# Substitutions in an antibody Fv against Ditylenchus dynein light chain

The starting design was an antibody Fv modelled against a largely helical surface of dynein light chain from Ditylenchus. All structures and outcomes here were computed, and none was checked by experiment.

Target: MYLKSCDYKVIEAEIFLSTVEDRTLQAICDLAWMALQKFSQPTDMAAFLKENCDQSFGASWQCIVGKTFGSFVSVDCANMLNFRIGKTVFLLYKTYSEDEFQVIKSSVRSIKI

Starting design: VH: QVQLKESGPGLVAPSQSLSITCTVSGFSLTKYDVNWVRQPPGKGLEWLGMIHLFGSTDYNSALKSRLSISKDNSKSQVFLKMNSLHTDDTARYYCARDFIFSLLYWGQGTTLTVSS VL: DIQMTQSPASLSASVGETVTITCRASGNIGDYLAWYQQKQGKSPQLLVYYADFLADGVPSRFSGSGSGTQYSLKINSLQPEDFGSYYCQHYGVNLFTFGGGTKLEIK

Numbering ran sequentially along each chain, and the labels heavy-chain and light-chain always meant the antibody.

Heavy-chain F99, I100 and F101 in CDR-H3 lay across target D30, L31, M34, N52 and Q55. On one side, heavy-chain D33 and D98 formed salt bridges with target K38. On the other, light-chain D31 and D52 paired with target R23. Candidates replaced the baseline only when they came out ahead; otherwise their substitutions were dropped.

## Candidate 1: heavy-chain F to R at position 101; light-chain G to A at 30, D to S at 56

Heavy-chain F101 had rested against target D30, L31 and M34. Light-chain G30 had grazed target K4 and D30, and light-chain D56 had brushed target Q55. The combination was computed to be unfavorable. No reliable pose emerged, so contacts could not explain the loss.

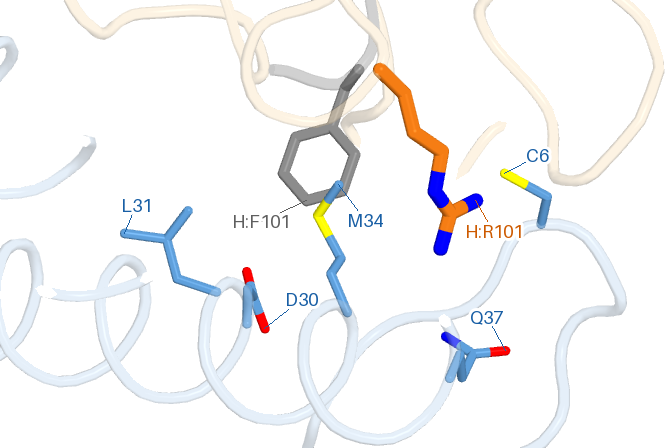
Heavy-chain F to R at position 101 near target D30, L31 and M34, with the old side chain gray, the new orange and target residues blue. Here and below, any dashes link polar atoms that lie close in one sampled model; a bond that most other predictions lack is treated as absent in the text.

## Candidate 2: light-chain D to Y at position 31, Y to F at 32, Y to V at 91

Light-chain D31 had paired with target R23, and light-chain Y91 had touched target M34. Light-chain Y32 had contacted target K4, S5 and D30, hydrogen-bonding to the K4 backbone. This candidate came out behind in the prediction. Its placement was uncertain, although losing a salt bridge and an aromatic ring plausibly contributed.

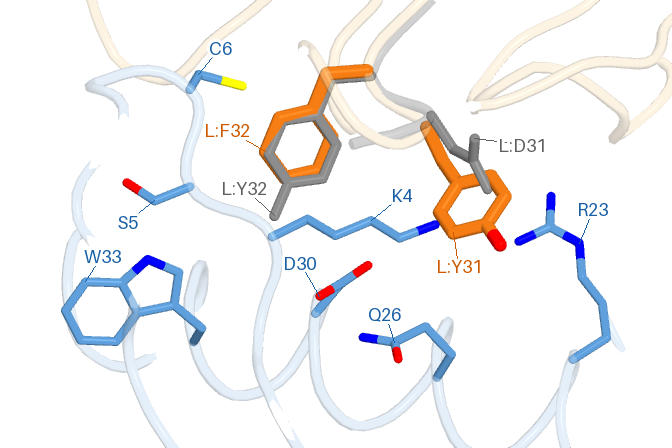
Light-chain D to Y at position 31 and Y to F at 32, overlaid on the baseline pose near target K4, R23 and D30.

## Candidate 3: light-chain G to D at position 92

This CDR-L3 glycine had only skimmed target C6. Aspartate was predicted to be tolerated, with no real change. It found no lasting target partner, which probably explained the neutral result.

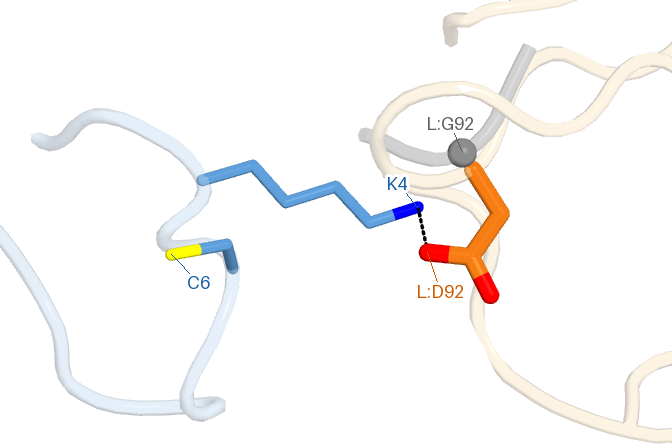
Light-chain G to D at position 92 beside target K4 and C6.

## Candidate 4: heavy-chain F to R at position 101

The ring covering target D30, L31 and M34 was now replaced alone. Arginine was predicted to be severely damaging. The complex could not be placed confidently, but a charged group likely suited the nonpolar L31 and M34 poorly, even with an acid nearby.

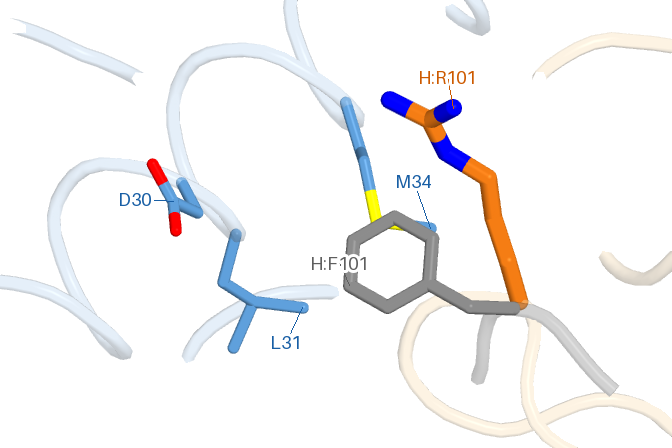
Heavy-chain F to R at position 101 against target D30, L31 and M34.

## Candidate 5: heavy-chain I to F at position 100, L to K at 104; light-chain V to D at 93

Heavy-chain I100 had touched target L31 and N52, while heavy-chain L104 had lacked a steady partner. Light-chain V93 had grazed target C6 and Q37. Together the substitutions were predicted to boost binding greatly, and all entered the baseline.

Heavy-chain F100 spread across target A27, L31, S56 and F57. Heavy-chain K104 and Y105 hydrogen-bonded to target Q55, and light-chain D93 settled against target C6. Fuller hydrophobic coverage and new polar bonds could both have helped, but no substitution was isolated.

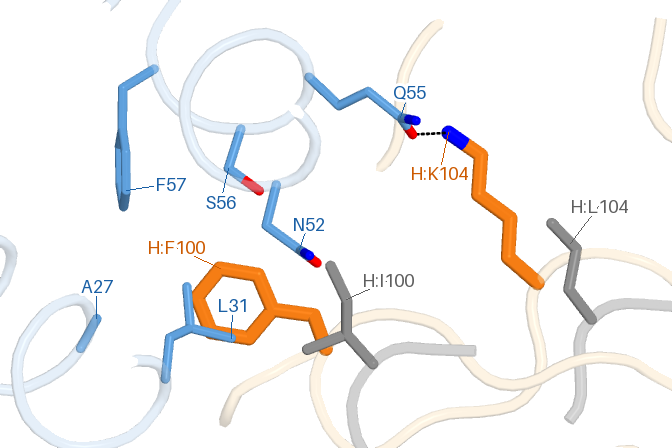
Heavy-chain I to F at position 100 and L to K at 104 near target L31, Q55 and F57.

## Candidate 6: heavy-chain F to Y at position 99, F to N at 100; light-chain F to W at 53

Heavy-chain F99 had leaned on target Q55, heavy-chain F100 on the patch around target L31, and light-chain F53 on target R23, A27 and F57. The set was computed to be strongly unfavorable and gave no trustworthy pose. Small, polar asparagine may have left that patch poorly covered.

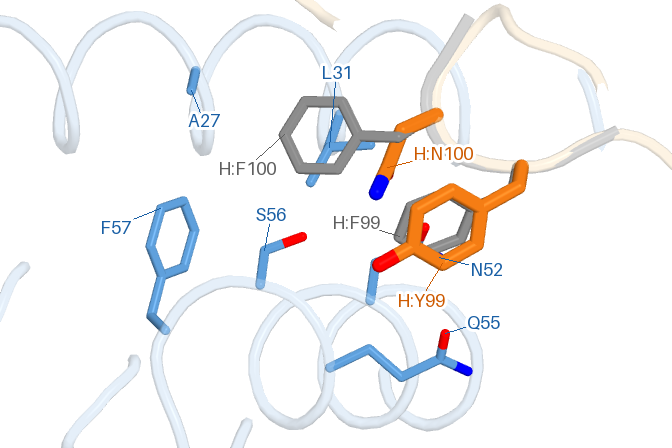
Heavy-chain F to Y at position 99 and F to N at 100, overlaid on the baseline pose near target L31, Q55 and F57.

## Candidate 7: heavy-chain L to E at position 53, F to K at 101; light-chain I to D at 29

Heavy-chain L53 had contacted target K38 and F39, heavy-chain F101 had covered target D30, L31 and M34, and light-chain I29 had brushed target K4. The candidate came out far behind in the prediction. Its geometry was unresolved, though lysine may have shared arginine's mismatch at position 101.

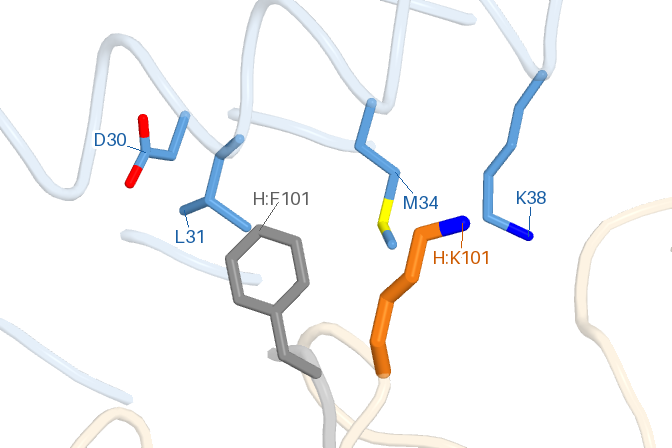
Heavy-chain F to K at position 101, overlaid on the baseline pose near target L31 and M34.

## Candidate 8: light-chain Y to I at position 50, D to N at 93

Light-chain Y50 in CDR-L2 had lain along target R23, A27 and D30, hydrogen-bonding to R23 and D30. Light-chain D93 had touched target C6. The pair was predicted to impair binding sharply. No dependable pose resulted, but losing the ring and hydroxyl was a plausible cause.

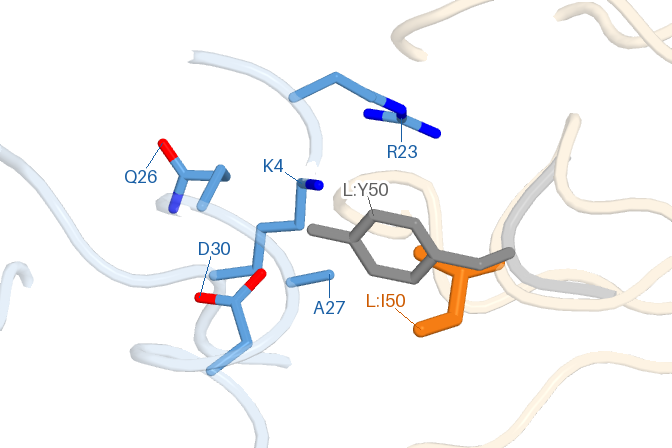
Light-chain Y to I at position 50 near target R23, A27 and D30.

## Candidate 9: heavy-chain L to F at position 53; light-chain D to Y at 93

The leucine had met target K38 and F39, and the aspartate target C6. Replacing both was predicted to diminish binding. Heavy-chain F53 kept the same partners, while light-chain Y93 moved to target W33 and Q37. Light-chain Y32 lost target K4, but heavy-chain R97 gained a salt bridge with target E51. These mixed changes did not explain the decline.

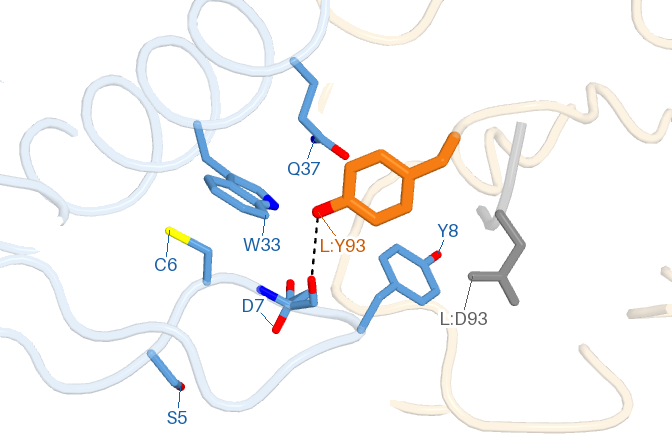
Light-chain D to Y at position 93 near target C6, W33 and Q37.

## Candidate 10: light-chain Y to F at position 32

This CDR-L1 tyrosine had touched target K4 and hydrogen-bonded to target D30. Phenylalanine was predicted to be advantageous and joined the baseline.

The ring now met target D30, L31 and M34, suggesting that removing the hydroxyl favored nonpolar packing. Target K38 gained a hydrogen bond from heavy-chain H52 but lost its salt bridge with heavy-chain D98. Candidate 2 had included this substitution, so its companions were the likelier problem there.

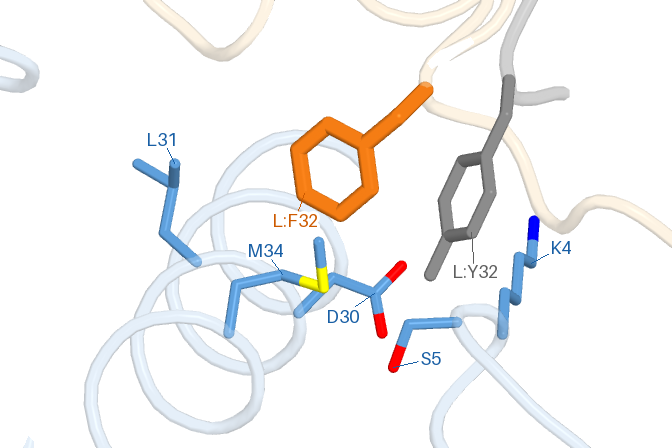
Light-chain Y to F at position 32 near target D30, L31 and M34.

## Candidate 11: heavy-chain F to L at position 54; light-chain D to V at 31, A to L at 51

Heavy-chain F54 had rested on target F39. Light-chain D31 had formed salt bridges with target K4 and R23, and light-chain A51 had grazed the latter. The result was computed to be highly unfavorable. All the new side chains made only glancing contact, and light-chain F32 lost target L31. Valine perhaps suited its basic neighbors poorly.

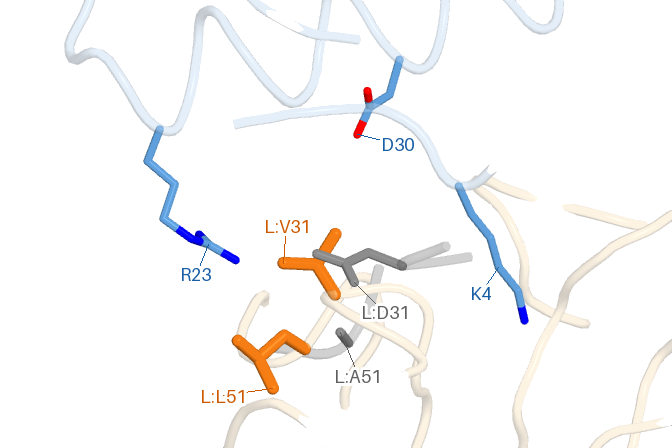
Light-chain D to V at position 31 and A to L at 51 near target K4, R23 and D30.

## Candidate 12: heavy-chain F to I at position 101; light-chain Y to P at 50

Heavy-chain F101 had nestled against target L31, M34 and F48, while light-chain Y50 had engaged target R23, Q26, A27 and D30. Exchanging both was predicted to be very damaging. The pose was indeterminate, possibly because two broad aromatic surfaces had gone.

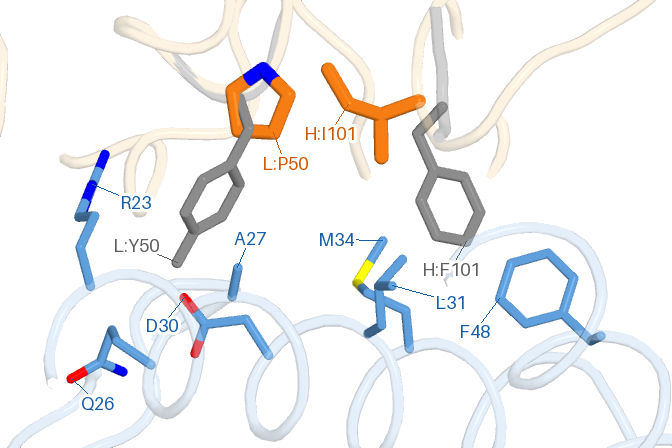
Heavy-chain F to I at position 101 and light-chain Y to P at 50, overlaid on the baseline pose near target R23, D30 and M34.

## Candidate 13: heavy-chain K to S at position 31, F to Y at 101; light-chain D to G at 31

Heavy-chain K31 had lacked a stable contact in this baseline. Heavy-chain F101 had met target L31, M34 and F48, and light-chain D31 had paired with target K4 and R23. In the prediction, this set came out far behind.

Heavy-chain Y101 kept target M34 and hydrogen-bonded to the target D30 backbone, but left L31 and F48. Neither serine nor glycine held a contact. Lost hydrophobic packing and lost salt bridges could each have mattered.

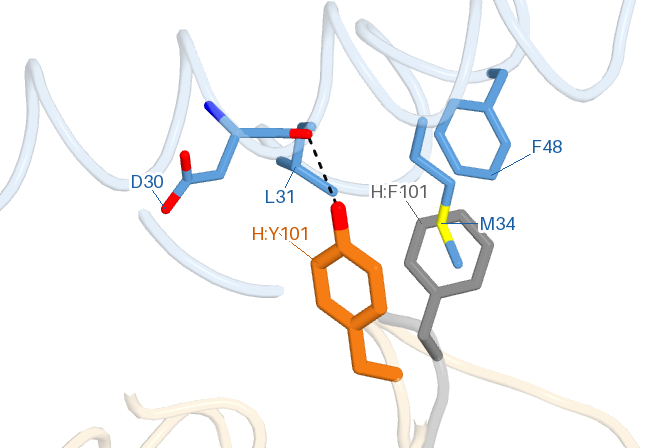
Heavy-chain F to Y at position 101 near target D30, L31, M34 and F48.

## Candidate 14: light-chain Y to F at position 50

Besides lying along target R23 and A27, this tyrosine had hydrogen-bonded to target D30 and the Q26 backbone. Removing just its hydroxyl was predicted to diminish binding greatly. Phenylalanine retained much of the packing and its own backbone bond to target R23, but lost the bonds to D30 and Q26. The hydroxyl therefore appeared to be an important anchor.

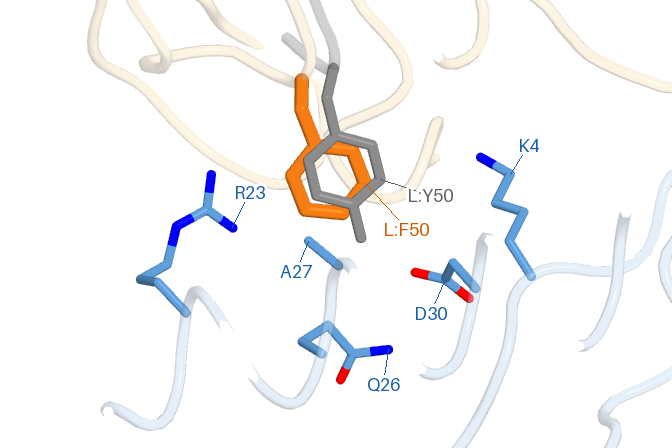
Light-chain Y to F at position 50 near target R23, Q26 and D30.

## Candidate 15: light-chain D to N at position 56

This CDR-L2 aspartate had scarcely reached target Q55. Asparagine was computed to be about neutral and was not kept. It made no persistent contact, so charge at this edge seemed to matter little.

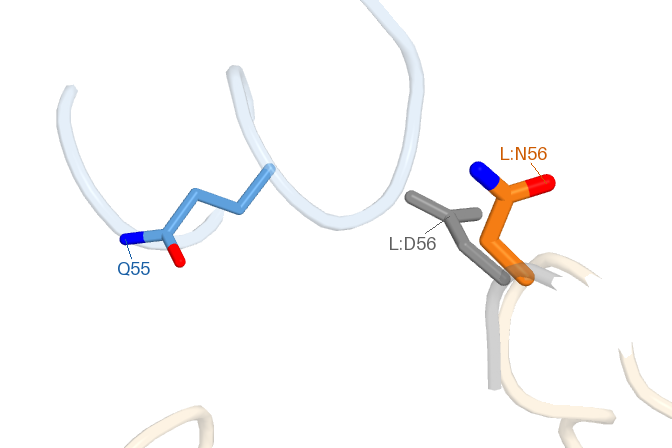
Light-chain D to N at position 56 beside target Q55.

## Candidate 16: heavy-chain F to N at position 54; light-chain D to S at 31

The phenylalanine had contacted target F39, and the aspartate had bridged target K4 and R23. The pair was computed to be favorable and became part of the baseline.

Heavy-chain N54 had no steady partner, while light-chain S31 hydrogen-bonded to target R23. Heavy-chain L53 and D98 regained target K38 as heavy-chain H52 released it. Unlike valine or glycine, serine preserved a polar link, which may have helped, but the two substitutions could not be credited separately.

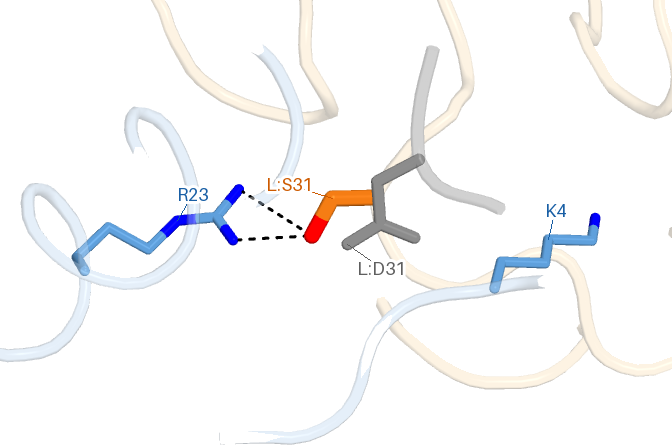
Light-chain D to S at position 31 near target K4 and R23.

## The resulting design and what the target wanted

Candidate 16 was the best overall and came out far ahead of the start in the prediction, with a confidently modelled interface. It carried the new heavy-chain N54, F100 and K104 and light-chain S31, F32 and D93.

Final design: VH: QVQLKESGPGLVAPSQSLSITCTVSGFSLTKYDVNWVRQPPGKGLEWLGMIHLNGSTDYNSALKSRLSISKDNSKSQVFLKMNSLHTDDTARYYCARDFFFSLKYWGQGTTLTVSS VL: DIQMTQSPASLSASVGETVTITCRASGNIGSFLAWYQQKQGKSPQLLVYYADFLADGVPSRFSGSGSGTQYSLKINSLQPEDFGSYYCQHYGDNLFTFGGGTKLEIK

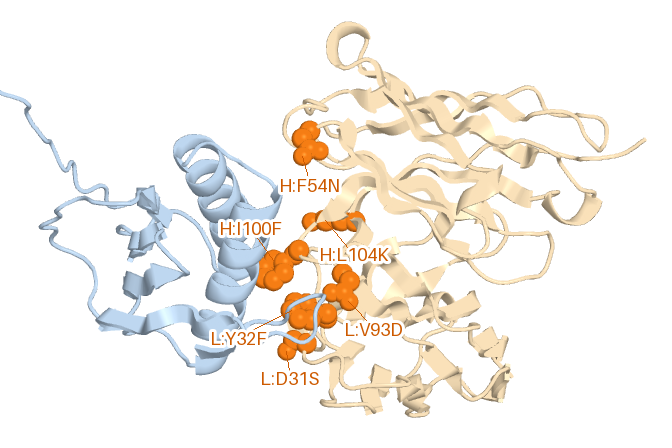
The final complex, with the target pale blue, the binder pale orange and side chains differing from the start as orange spheres.

The predictions favored a nonpolar aromatic center: heavy-chain F100 and F101 over target A27, L31, M34 and F57, with light-chain F32 beside target D30. At light-chain position 50 they favored tyrosine, whose hydroxyl could bond to target D30.

Around that center, the preferred design kept polar partners for the target's basic residues, with heavy-chain D33 and D98 at target K38 and light-chain S31 and D52 at target R23.

The clearest things to avoid were arginine at heavy-chain position 101 and loss of the light-chain Y50 hydroxyl. Combined substitutions also argued, less directly, against lysine, isoleucine or tyrosine at heavy-chain 101, asparagine at heavy-chain 100, and tyrosine, valine or glycine at light-chain 31.